Target, a DinB-like domain-containing protein from Bacillales: MKKQDIVTHYESYSVWLESIKDLGRENWVKPVSDGKWPVAAVVAHLLFWDKYSLEQRFPFFKEGAVLENYPDFQSVNDAAGEYAKKHAQLEIIEELLSVRSQFLQMLQGMSEEKLDTAFKIGGTSLTVRDYFADFIEHDIHHKKQIMHAAGISV

Starting minibinder: MRKYSPKFRRRFKELARRFGRLFGYPVEKIDNLDVDNMTDEEVQEAIEKYGKIFGVDFTLDFLQ

Structure prediction before any mutation:
């Protein structure tokens, strides 16, 4: 996966996020499947984990760095769910777009060599490129989840 | 007839491991899943367990 593939993903994902501002209230609060999160909570989940990346991952991408596992990811997910209950659809989407704009700004300053920076999260080795590739899979999955719940073909 | 194909089982484990690495879940627990030799019921339980942990539905990758 080249830098441009990563940039293209975040650009196209931001276009899609703009489009879900038009998602009706019924679909915004609808669980993505029976017993699962509402669409609102899935979008807030993306927002909260992107903020975590900005604060606790991106500044520390250095060759040989050892970043800690996040021992309470369930607390982050629960906080995102509560945030979705208290904040408007447009507010949550605009915040996520703002964070994604910061991702794009940072990516523009990265070389392909920087993307090959090797580090660890806990005991698991990965590159910065691997980190983004994993988040892209996560993004694609949640887009499918939201679109399926809203009855929109992907 | 098996509900979960070998291809689906391997893809599920791969995605679970990638999300576990991303969110700081112990990937060793996911690496230890013997998905090829699990029953359909065991695979279903694992899908539900890790789906709850990561907030995802692993079956959606195979619905389109």
């Amino acid at each position: 996966m080249k830098k441009q593939d990563i940039v293209t993903h975040y650009e196209s994902y931001s276009v899609w996020l703009e489009s879900i501002k038009d998602l009706g209230r019924e679909n915004w609060v609808k669980p993505v499947s029976d017993g699962k999160w509402p669409v609102a909570a899935v979008v807030a989940h993306l927002l909260f984990w992107d903020k975590y990346s900005l604060e606790q991952r991106f500044p520390f991408f250095k060759e040989g760095a050892v970043l800690e596992n996040y021992p309470d990811f369930q607390s982050v997910n629960d906080a995102a769910g509560e945030y979705a209950k208290k904040h408007a659809q447009l507010e949550i989407i605009e915040e996520l777009l703002s964070v994604r704009s910061q991702f794009l700004q940072m990516l523009q300053g990265m070389s392909e060599e920087k993307l090959d920076t090797a580090f660890k999260i806990g005991g698991t080795s990965l590159t910065v490129r691997d980190y983004f590739a994993d988040f892209i899979e996560h993004d694609i999955h949640h887009k499918k989840q939201i679109m399926h719940a809203a009855g929109i073909s992907v | 007839m098996r509900k979960y194909s070998p291809k689906f089982r391997r893809r599920f484990k791969e995605l679970a491991r990638r999300f576990g690495r991303l969110f700081g879940y112990p990937v060793e627990k996911i690496d230890n899943l013997d998905v090829d030799n699990m029953t359909d019921e065991e695979v279903q339980e694992a899908i539900e367990k890790y789906g709850k942990i990561f907030g995802v539905d692993f079956t959606l990758d195979f619905l389109q």

All structures and outcomes here are computed predictions, not laboratory measurements.

## Step 1: position 18

Problem: What does Arg18Tyr do in the binder's first helix?

Solution: Computed binding goes down, and the mutation is dropped. Arg18 forms salt bridges with target Asp134 and Glu137 and hydrogen-bonds to the backbone of target Ala133. With tyrosine, the binder cannot be placed reliably. A neutral ring is probably a poor substitute for a positive charge beside these acids.

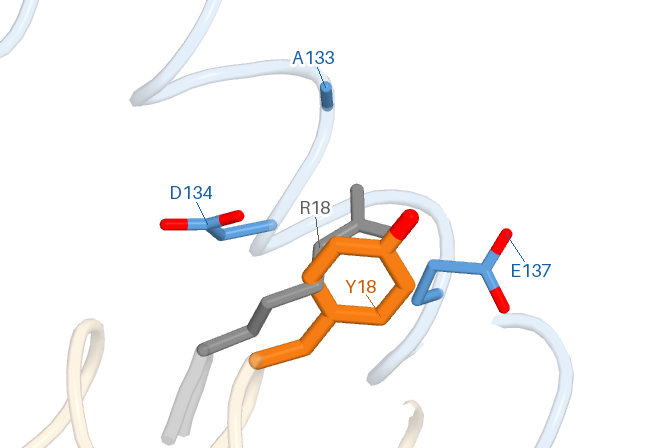
Arg18Tyr near target Ala133, Asp134 and Glu137, with the old side chain gray, the new one orange and target residues blue. Only one of the repeated predictions is pictured each time, with dashes for its possible hydrogen bonds; only those that persist from model to model count as bonds in the text.

## Step 2: position 44

Problem: How does Gln44Glu, in the binder's third helix, affect binding?

Solution: Predicted binding is about the same, so the parent sequence stays. Neither side chain touches the target consistently, which may be why the added negative charge matters little.

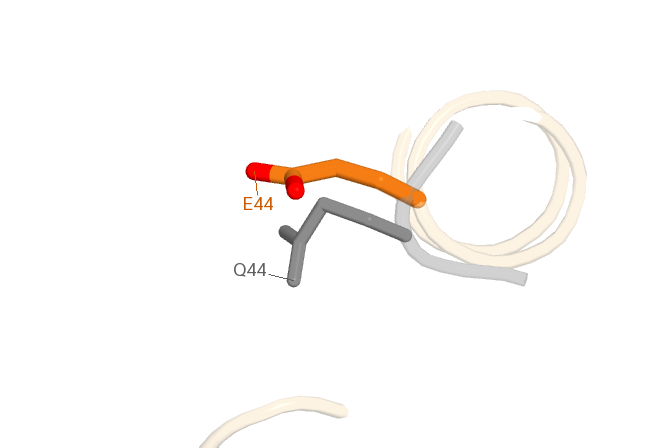
Gln44Glu, with no target residue near enough to draw.

## Step 3: positions 23 and 61

Problem: What follows from Phe23Leu+Asp61Glu, in the binder's first helix and C-terminal loop?

Solution: Predicted binding is stronger, and both mutations enter the parent sequence. Phe23 rests against target Trp49, Phe135 and His138, whereas the smaller leucine lies against Trp49 and Phe73. Binder Phe19 also gains contact with target His141. Asp61 only grazes target His141 and Lys144, and glutamate finds no stable partner here. Leucine may fit this aromatic patch more comfortably, but this step cannot separate the two mutations.

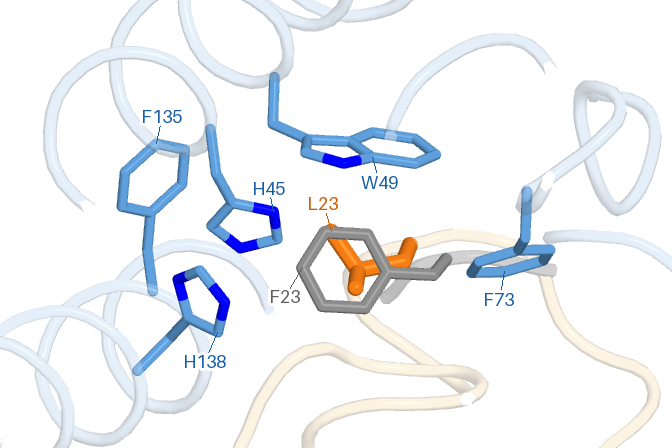
Phe23Leu among target His45, Trp49, Phe73, Phe135 and His138.

## Step 4: positions 21 and 52

Problem: How does the binder fare with Arg21Gln+Lys52Glu, in its first and third helices?

Solution: The pair is predicted to impair binding and is discarded. Arg21 lies along target Thr124 and Leu126 and forms a salt bridge with Asp134. Gln21 keeps Thr124 and adds a backbone hydrogen bond with target Tyr70, but loses the bridge. Position 52 trades a faint contact with target Asn77 for one with Lys36. Binder Leu23 and Val27 also separate from target Phe73 and Thr124, respectively. The lost charge pairing is one plausible cause.

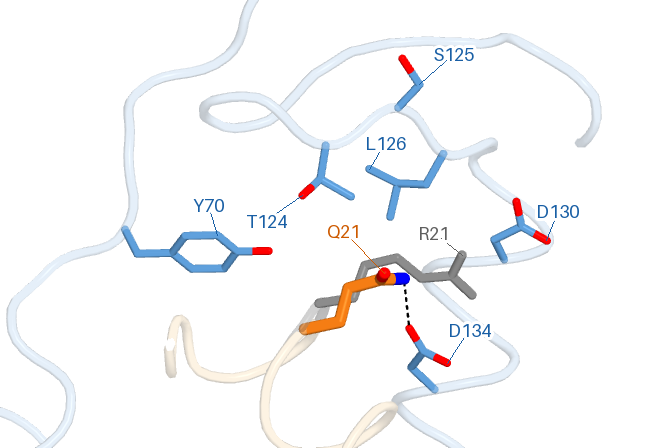
Arg21Gln with target Tyr70, Thr124, Leu126 and Asp134.

## Step 5: position 60

Problem: What is the effect of Leu60Thr in the binder's C-terminal loop?

Solution: Computed binding goes up, and Thr60 is carried forward. Threonine is smaller and more polar than leucine, yet both sit against target His141, Lys144 and Gln145. The contacts do not explain the gain.

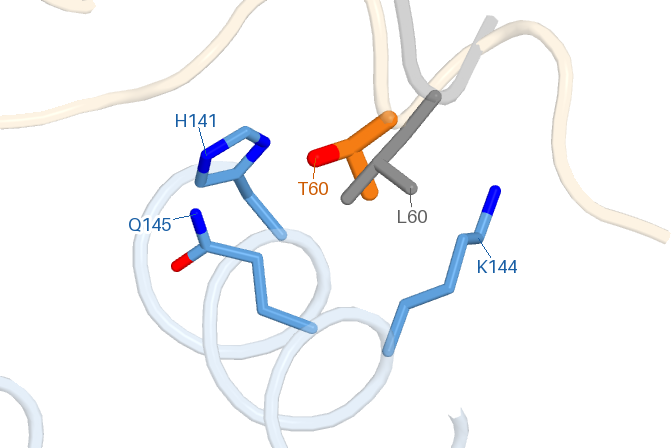
Leu60Thr beside target His141, Lys144 and Gln145.

## Step 6: positions 21 and 22

Problem: What happens with Arg21His+Leu22Tyr in the binder's first helix?

Solution: Predicted binding is far weaker, leaving the parent sequence unchanged. Arg21 pairs with target Asp134, while Leu22 nestles among target Tyr131, Asp134, Phe135 and His138. No dependable arrangement emerges for the variant. Histidine, shorter and mostly neutral, may lose the salt bridge, and tyrosine may crowd the space that leucine fills.

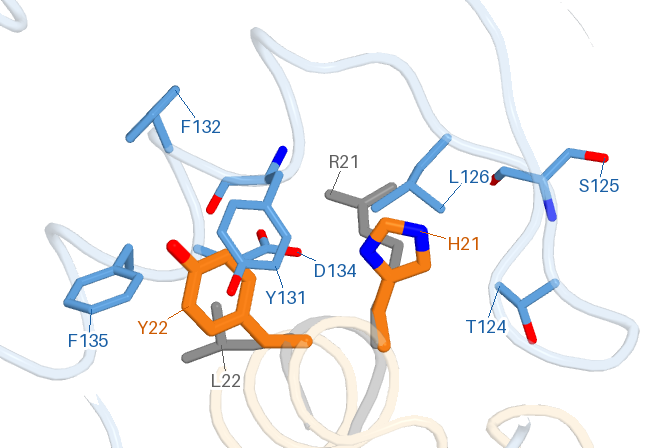
Arg21His+Leu22Tyr laid onto the earlier design's pose, near target Thr124, Leu126, Tyr131, Asp134 and Phe135.

## Step 7: positions 28 and 56

Problem: What comes of Glu28Lys+Val56Ala, in the binder's second helix and C-terminal loop?

Solution: Together they are predicted to improve binding, and both join the parent sequence. Position 28 has no lasting target contact with either charge. Ala56 keeps valine's contact with target His141 and adds a backbone hydrogen bond with Lys36.

Elsewhere, binder Arg18 gains a salt bridge with target Glu137, Ile53 a backbone hydrogen bond with target Asn77, and Phe54 contact with target Phe73. Binder Arg21 loses contact with target Asp130, and Thr60 with target His141 and Lys144. Alanine's small size may let the loop settle differently, though Lys28 could contribute indirectly.

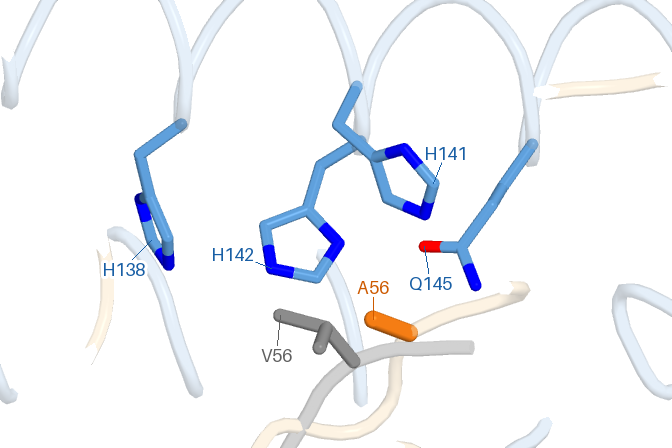
Val56Ala near target His138, His141, His142 and Gln145.

## Step 8: position 23

Problem: What does Leu23Phe alone do in the binder's first helix?

Solution: Computed binding goes down, so leucine stays. Phenylalanine keeps target Trp49 but exchanges Phe73 for His138, and the backbone hydrogen bond between binder Gly24 and target Tyr70 disappears. This single mutation isolates a preference for leucine in this parent sequence, perhaps because the larger ring shifts the adjoining loop.

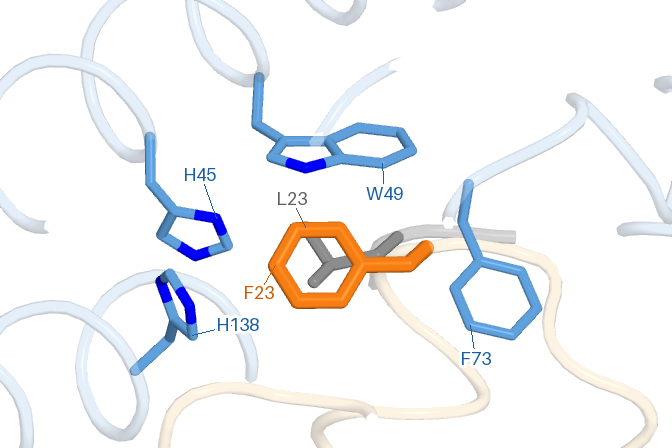
Leu23Phe among target His45, Trp49, Phe73 and His138.

## Step 9: positions 23 and 56

Problem: How does Leu23Phe+Ala56Thr play out across the binder's first helix and C-terminal loop?

Solution: Predicted binding is weaker, and neither mutation is kept. Phe23 retains leucine's partners, target Trp49 and Phe73, and adds His138. Thr56 hydrogen-bonds to target His141 and Gln145 but lacks alanine's backbone bond with Lys36. Binder Arg21 and Thr60 regain the contacts lost in step 7.

However, target Glu137 loses its salt bridge with binder Arg18 and its contact with Phe19, and binder Gly55 loses a backbone hydrogen bond with target Gln145. New contacts apparently do not offset the disruption around them.

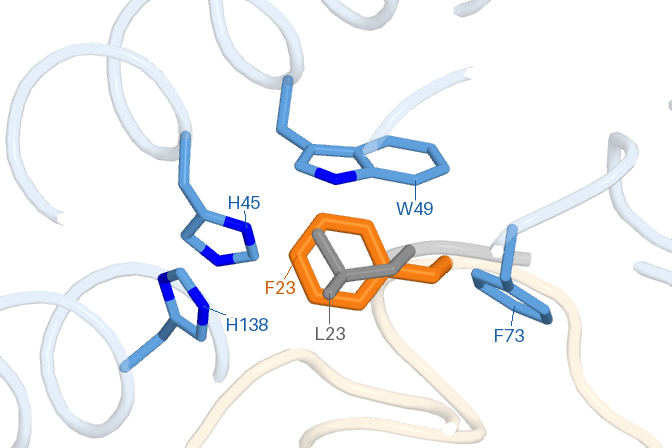
Leu23Phe in the double mutant, with target His45, Trp49, Phe73 and His138.

## Step 10: positions 15 and 57

Problem: What results from Leu15Tyr+Asp57Gly, in the binder's first helix and C-terminal loop?

Solution: Computed binding goes down sharply, and the parent sequence stands. Leu15 leans on target Glu137. Asp57 hydrogen-bonds to target Ser33 and Gln145, rests against Lys36 and shares a backbone hydrogen bond with His141. The variant's placement is uncertain. Glycine removes a polar side chain and may loosen the loop, although tyrosine's bulk could also be responsible.

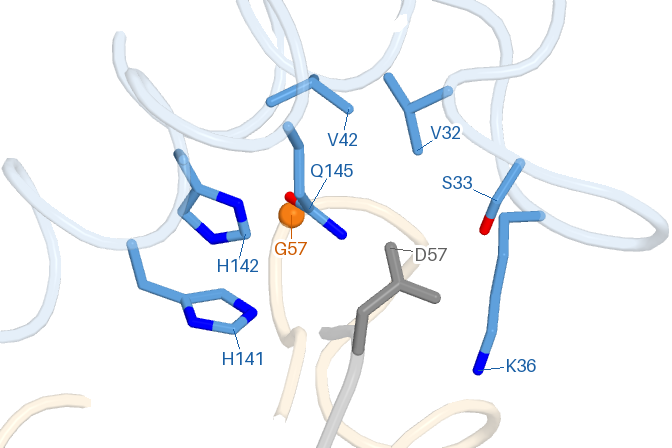
Asp57Gly overlaid on the earlier design's pose, near target Ser33, Lys36, His141 and Gln145.

## Step 11: positions 54 and 57

Problem: What about Phe54Leu+Asp57Tyr, in the binder's third helix and the loop after it?

Solution: The pair is predicted to impair binding severely and is set aside. In the parent sequence, Phe54 meets target Phe73 and Asp57 bonds with target Ser33 and Gln145. No trustworthy complex is modelled for the variant. Losing the aromatic pairing, putting a large ring in aspartate's polar site, or both could account for this.

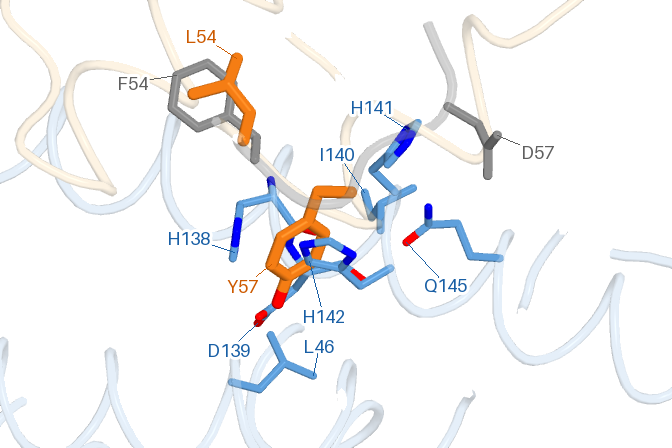
Phe54Leu+Asp57Tyr laid onto the earlier design's pose, with target Leu46, His138, His141 and Gln145.

## Step 12: positions 26 and 57

Problem: How does the binder respond to Pro26Asn+Asp57Phe, in two of its loops?

Solution: Predicted binding is much weaker, so both are dropped. Pro26 only brushes target Asn69, though its rigidity may shape the loop. Phenylalanine's side chain cannot make the hydrogen bonds that Asp57 offers. Either explanation is tentative, since the variant has no well-defined position on the target.

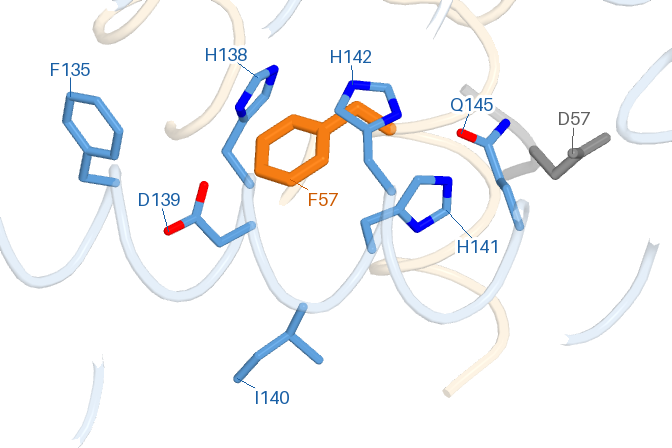
Asp57Phe superimposed on the earlier design's pose, near target Phe135, His138, His141 and Gln145.

## Step 13: positions 19 and 23

Problem: What does Phe19Thr+Leu23Asn do in the binder's first helix?

Solution: Computed binding falls steeply, and the parent sequence is retained. Phe19 covers target Glu137, His138 and His141, and Leu23 meets target Trp49 and Phe73. The variant cannot be positioned with confidence. These polar replacements probably supply too little hydrophobic surface for the target's rings.

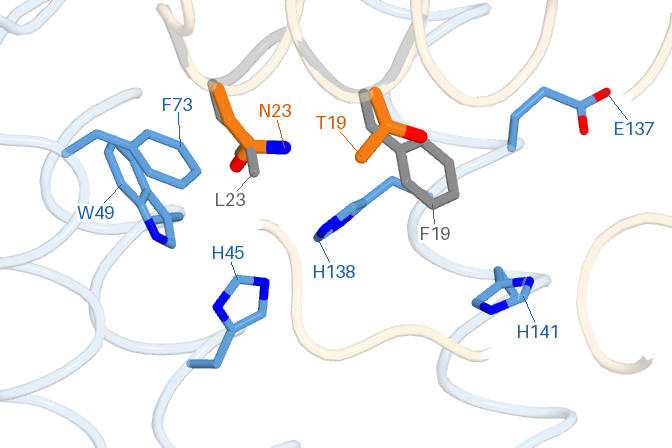
Phe19Thr+Leu23Asn overlaid on the earlier design's pose, with target Trp49, Phe73, Glu137, His138 and His141.

## Step 14: positions 21 and 22

Problem: Where does Arg21Asn+Leu22Lys, also in the first helix, leave the binder?

Solution: Predicted binding is far weaker, and neither mutation is adopted. The modelled complex is too uncertain to give contacts. Asparagine cannot replace Arg21's salt bridge with target Asp134, and lysine brings a charge to where Leu22 meets target Tyr131 and Phe135. Keeping a positive charge one position along seems insufficient.

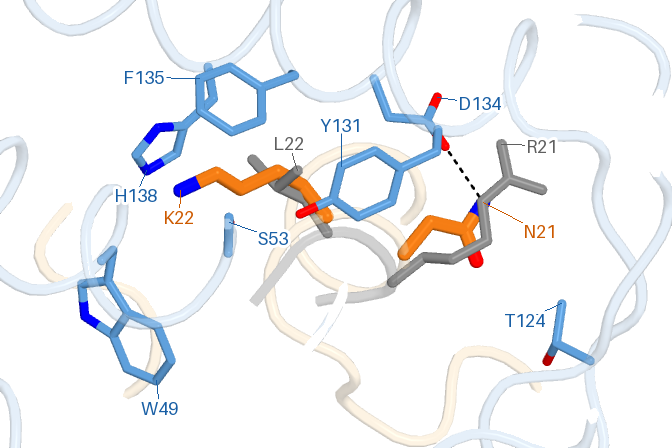
Arg21Asn+Leu22Lys near target Trp49, Thr124, Tyr131, Asp134 and Phe135.

## Step 15: positions 18 and 21

Problem: What is the effect of Arg18Ala+Arg21Glu in the binder's first helix?

Solution: Computed binding goes down a long way, so the arginines stay. Ala18 still touches target Asp134 but loses the salt bridges to it and Glu137. Glu21 remains against target Thr124 and Leu126 while placing a negative charge near Asp134. Binder Glu61 gains a salt bridge with target Lys144, but binder Gly24, Ala56 and Asp57 lose hydrogen bonds with target Tyr70, Lys36 and Gln145, respectively. Turning attraction into repulsion at the acidic patch likely drives the decline.

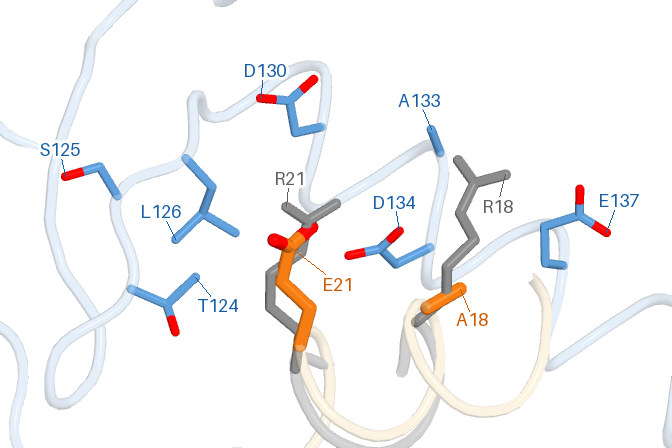
Arg18Ala+Arg21Glu beside target Thr124, Leu126, Asp134 and Glu137.

## Step 16: positions 54 and 57

Problem: What happens with Phe54Tyr+Asp57Arg, in the binder's third helix and C-terminal loop?

Solution: These mutations are predicted to impair binding greatly and are left behind. No reliable binding mode is found. Tyrosine adds a hydroxyl to the ring that meets target Phe73, while arginine puts a long, positive side chain where Asp57 adjoins target Lys36. Every Asp57 replacement fares badly, suggesting that aspartate matters, but each comes with a second mutation.

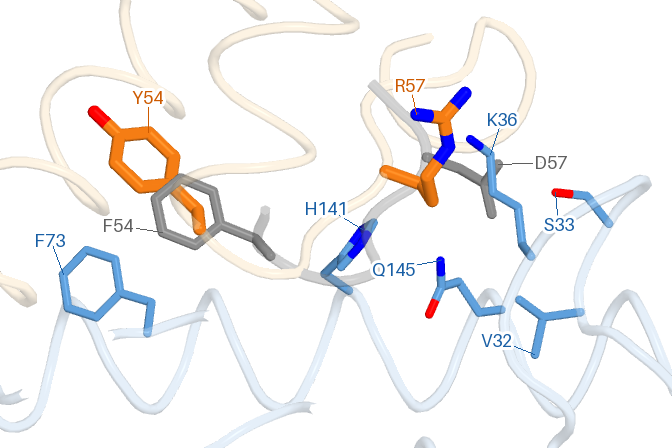
Phe54Tyr+Asp57Arg with target Ser33, Lys36, Phe73, His141 and Gln145.

## Step 17: position 25

Problem: What does Tyr25Ile do in the loop after the binder's first helix?

Solution: Predicted binding is much weaker, and tyrosine remains. Both side chains touch target Phe73, but with isoleucine, binder Phe54 no longer does. Binder Gly24 also loses its backbone hydrogen bond with target Tyr70, and Arg18 its salt bridge with target Glu137. The flat tyrosine ring may help align the wider interface.

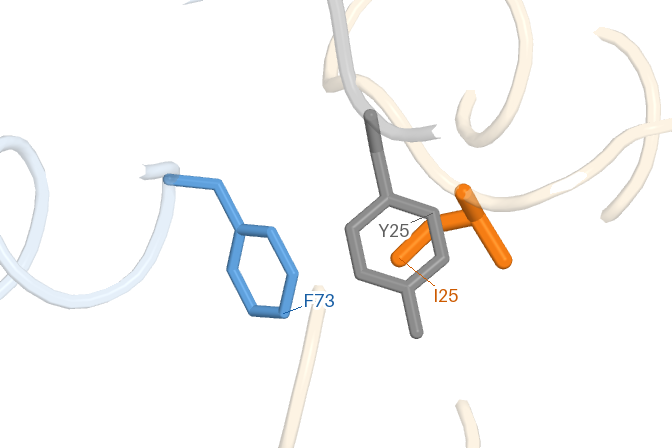
Tyr25Ile beside target Phe73.

## What the target wants

The best design carries Phe23Leu+Glu28Lys+Val56Ala+Leu60Thr+Asp61Glu, and its predicted binding is far stronger than the starting minibinder's.

Final sequence: MRKYSPKFRRRFKELARRFGRLLGYPVKKIDNLDVDNMTDEEVQEAIEKYGKIFGADFTTEFLQ

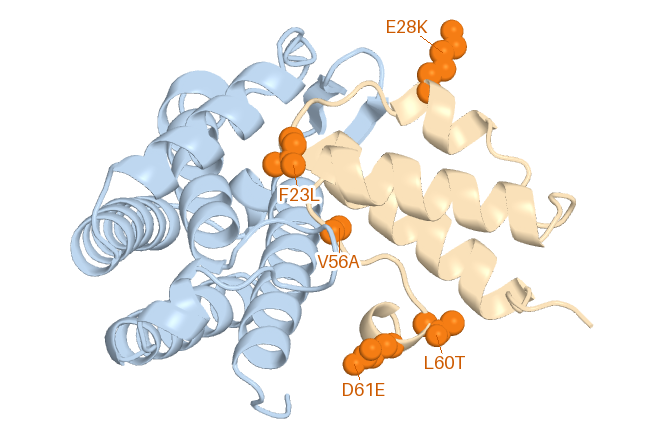
The final complex, with the target pale blue, the binder pale orange and side chains that differ from the start as orange spheres.

The predictions favor a first helix with arginines at binder positions 18 and 21, facing the target's acidic Asp134 and Glu137 patch. Beside them, hydrophobic Phe19, Leu22 and Leu23 cover target Trp49, Phe73, Tyr131, Phe135, His138 and His141, with leucine preferred to phenylalanine at 23. Binder Tyr25, and possibly Phe54, supply the aromatic rings favored against target Phe73.

In the binder's C-terminal loop, the predictions favor threonine over leucine at 60 and, on evidence from paired mutations, small Ala56 and hydrogen-bonding Asp57 near target Ser33, Lys36, His141 and Gln145. They argue against neutralizing or reversing the arginines' charges, putting polar residues on the hydrophobic face, or replacing Tyr25 with isoleucine or Asp57 with glycine or a bulky residue.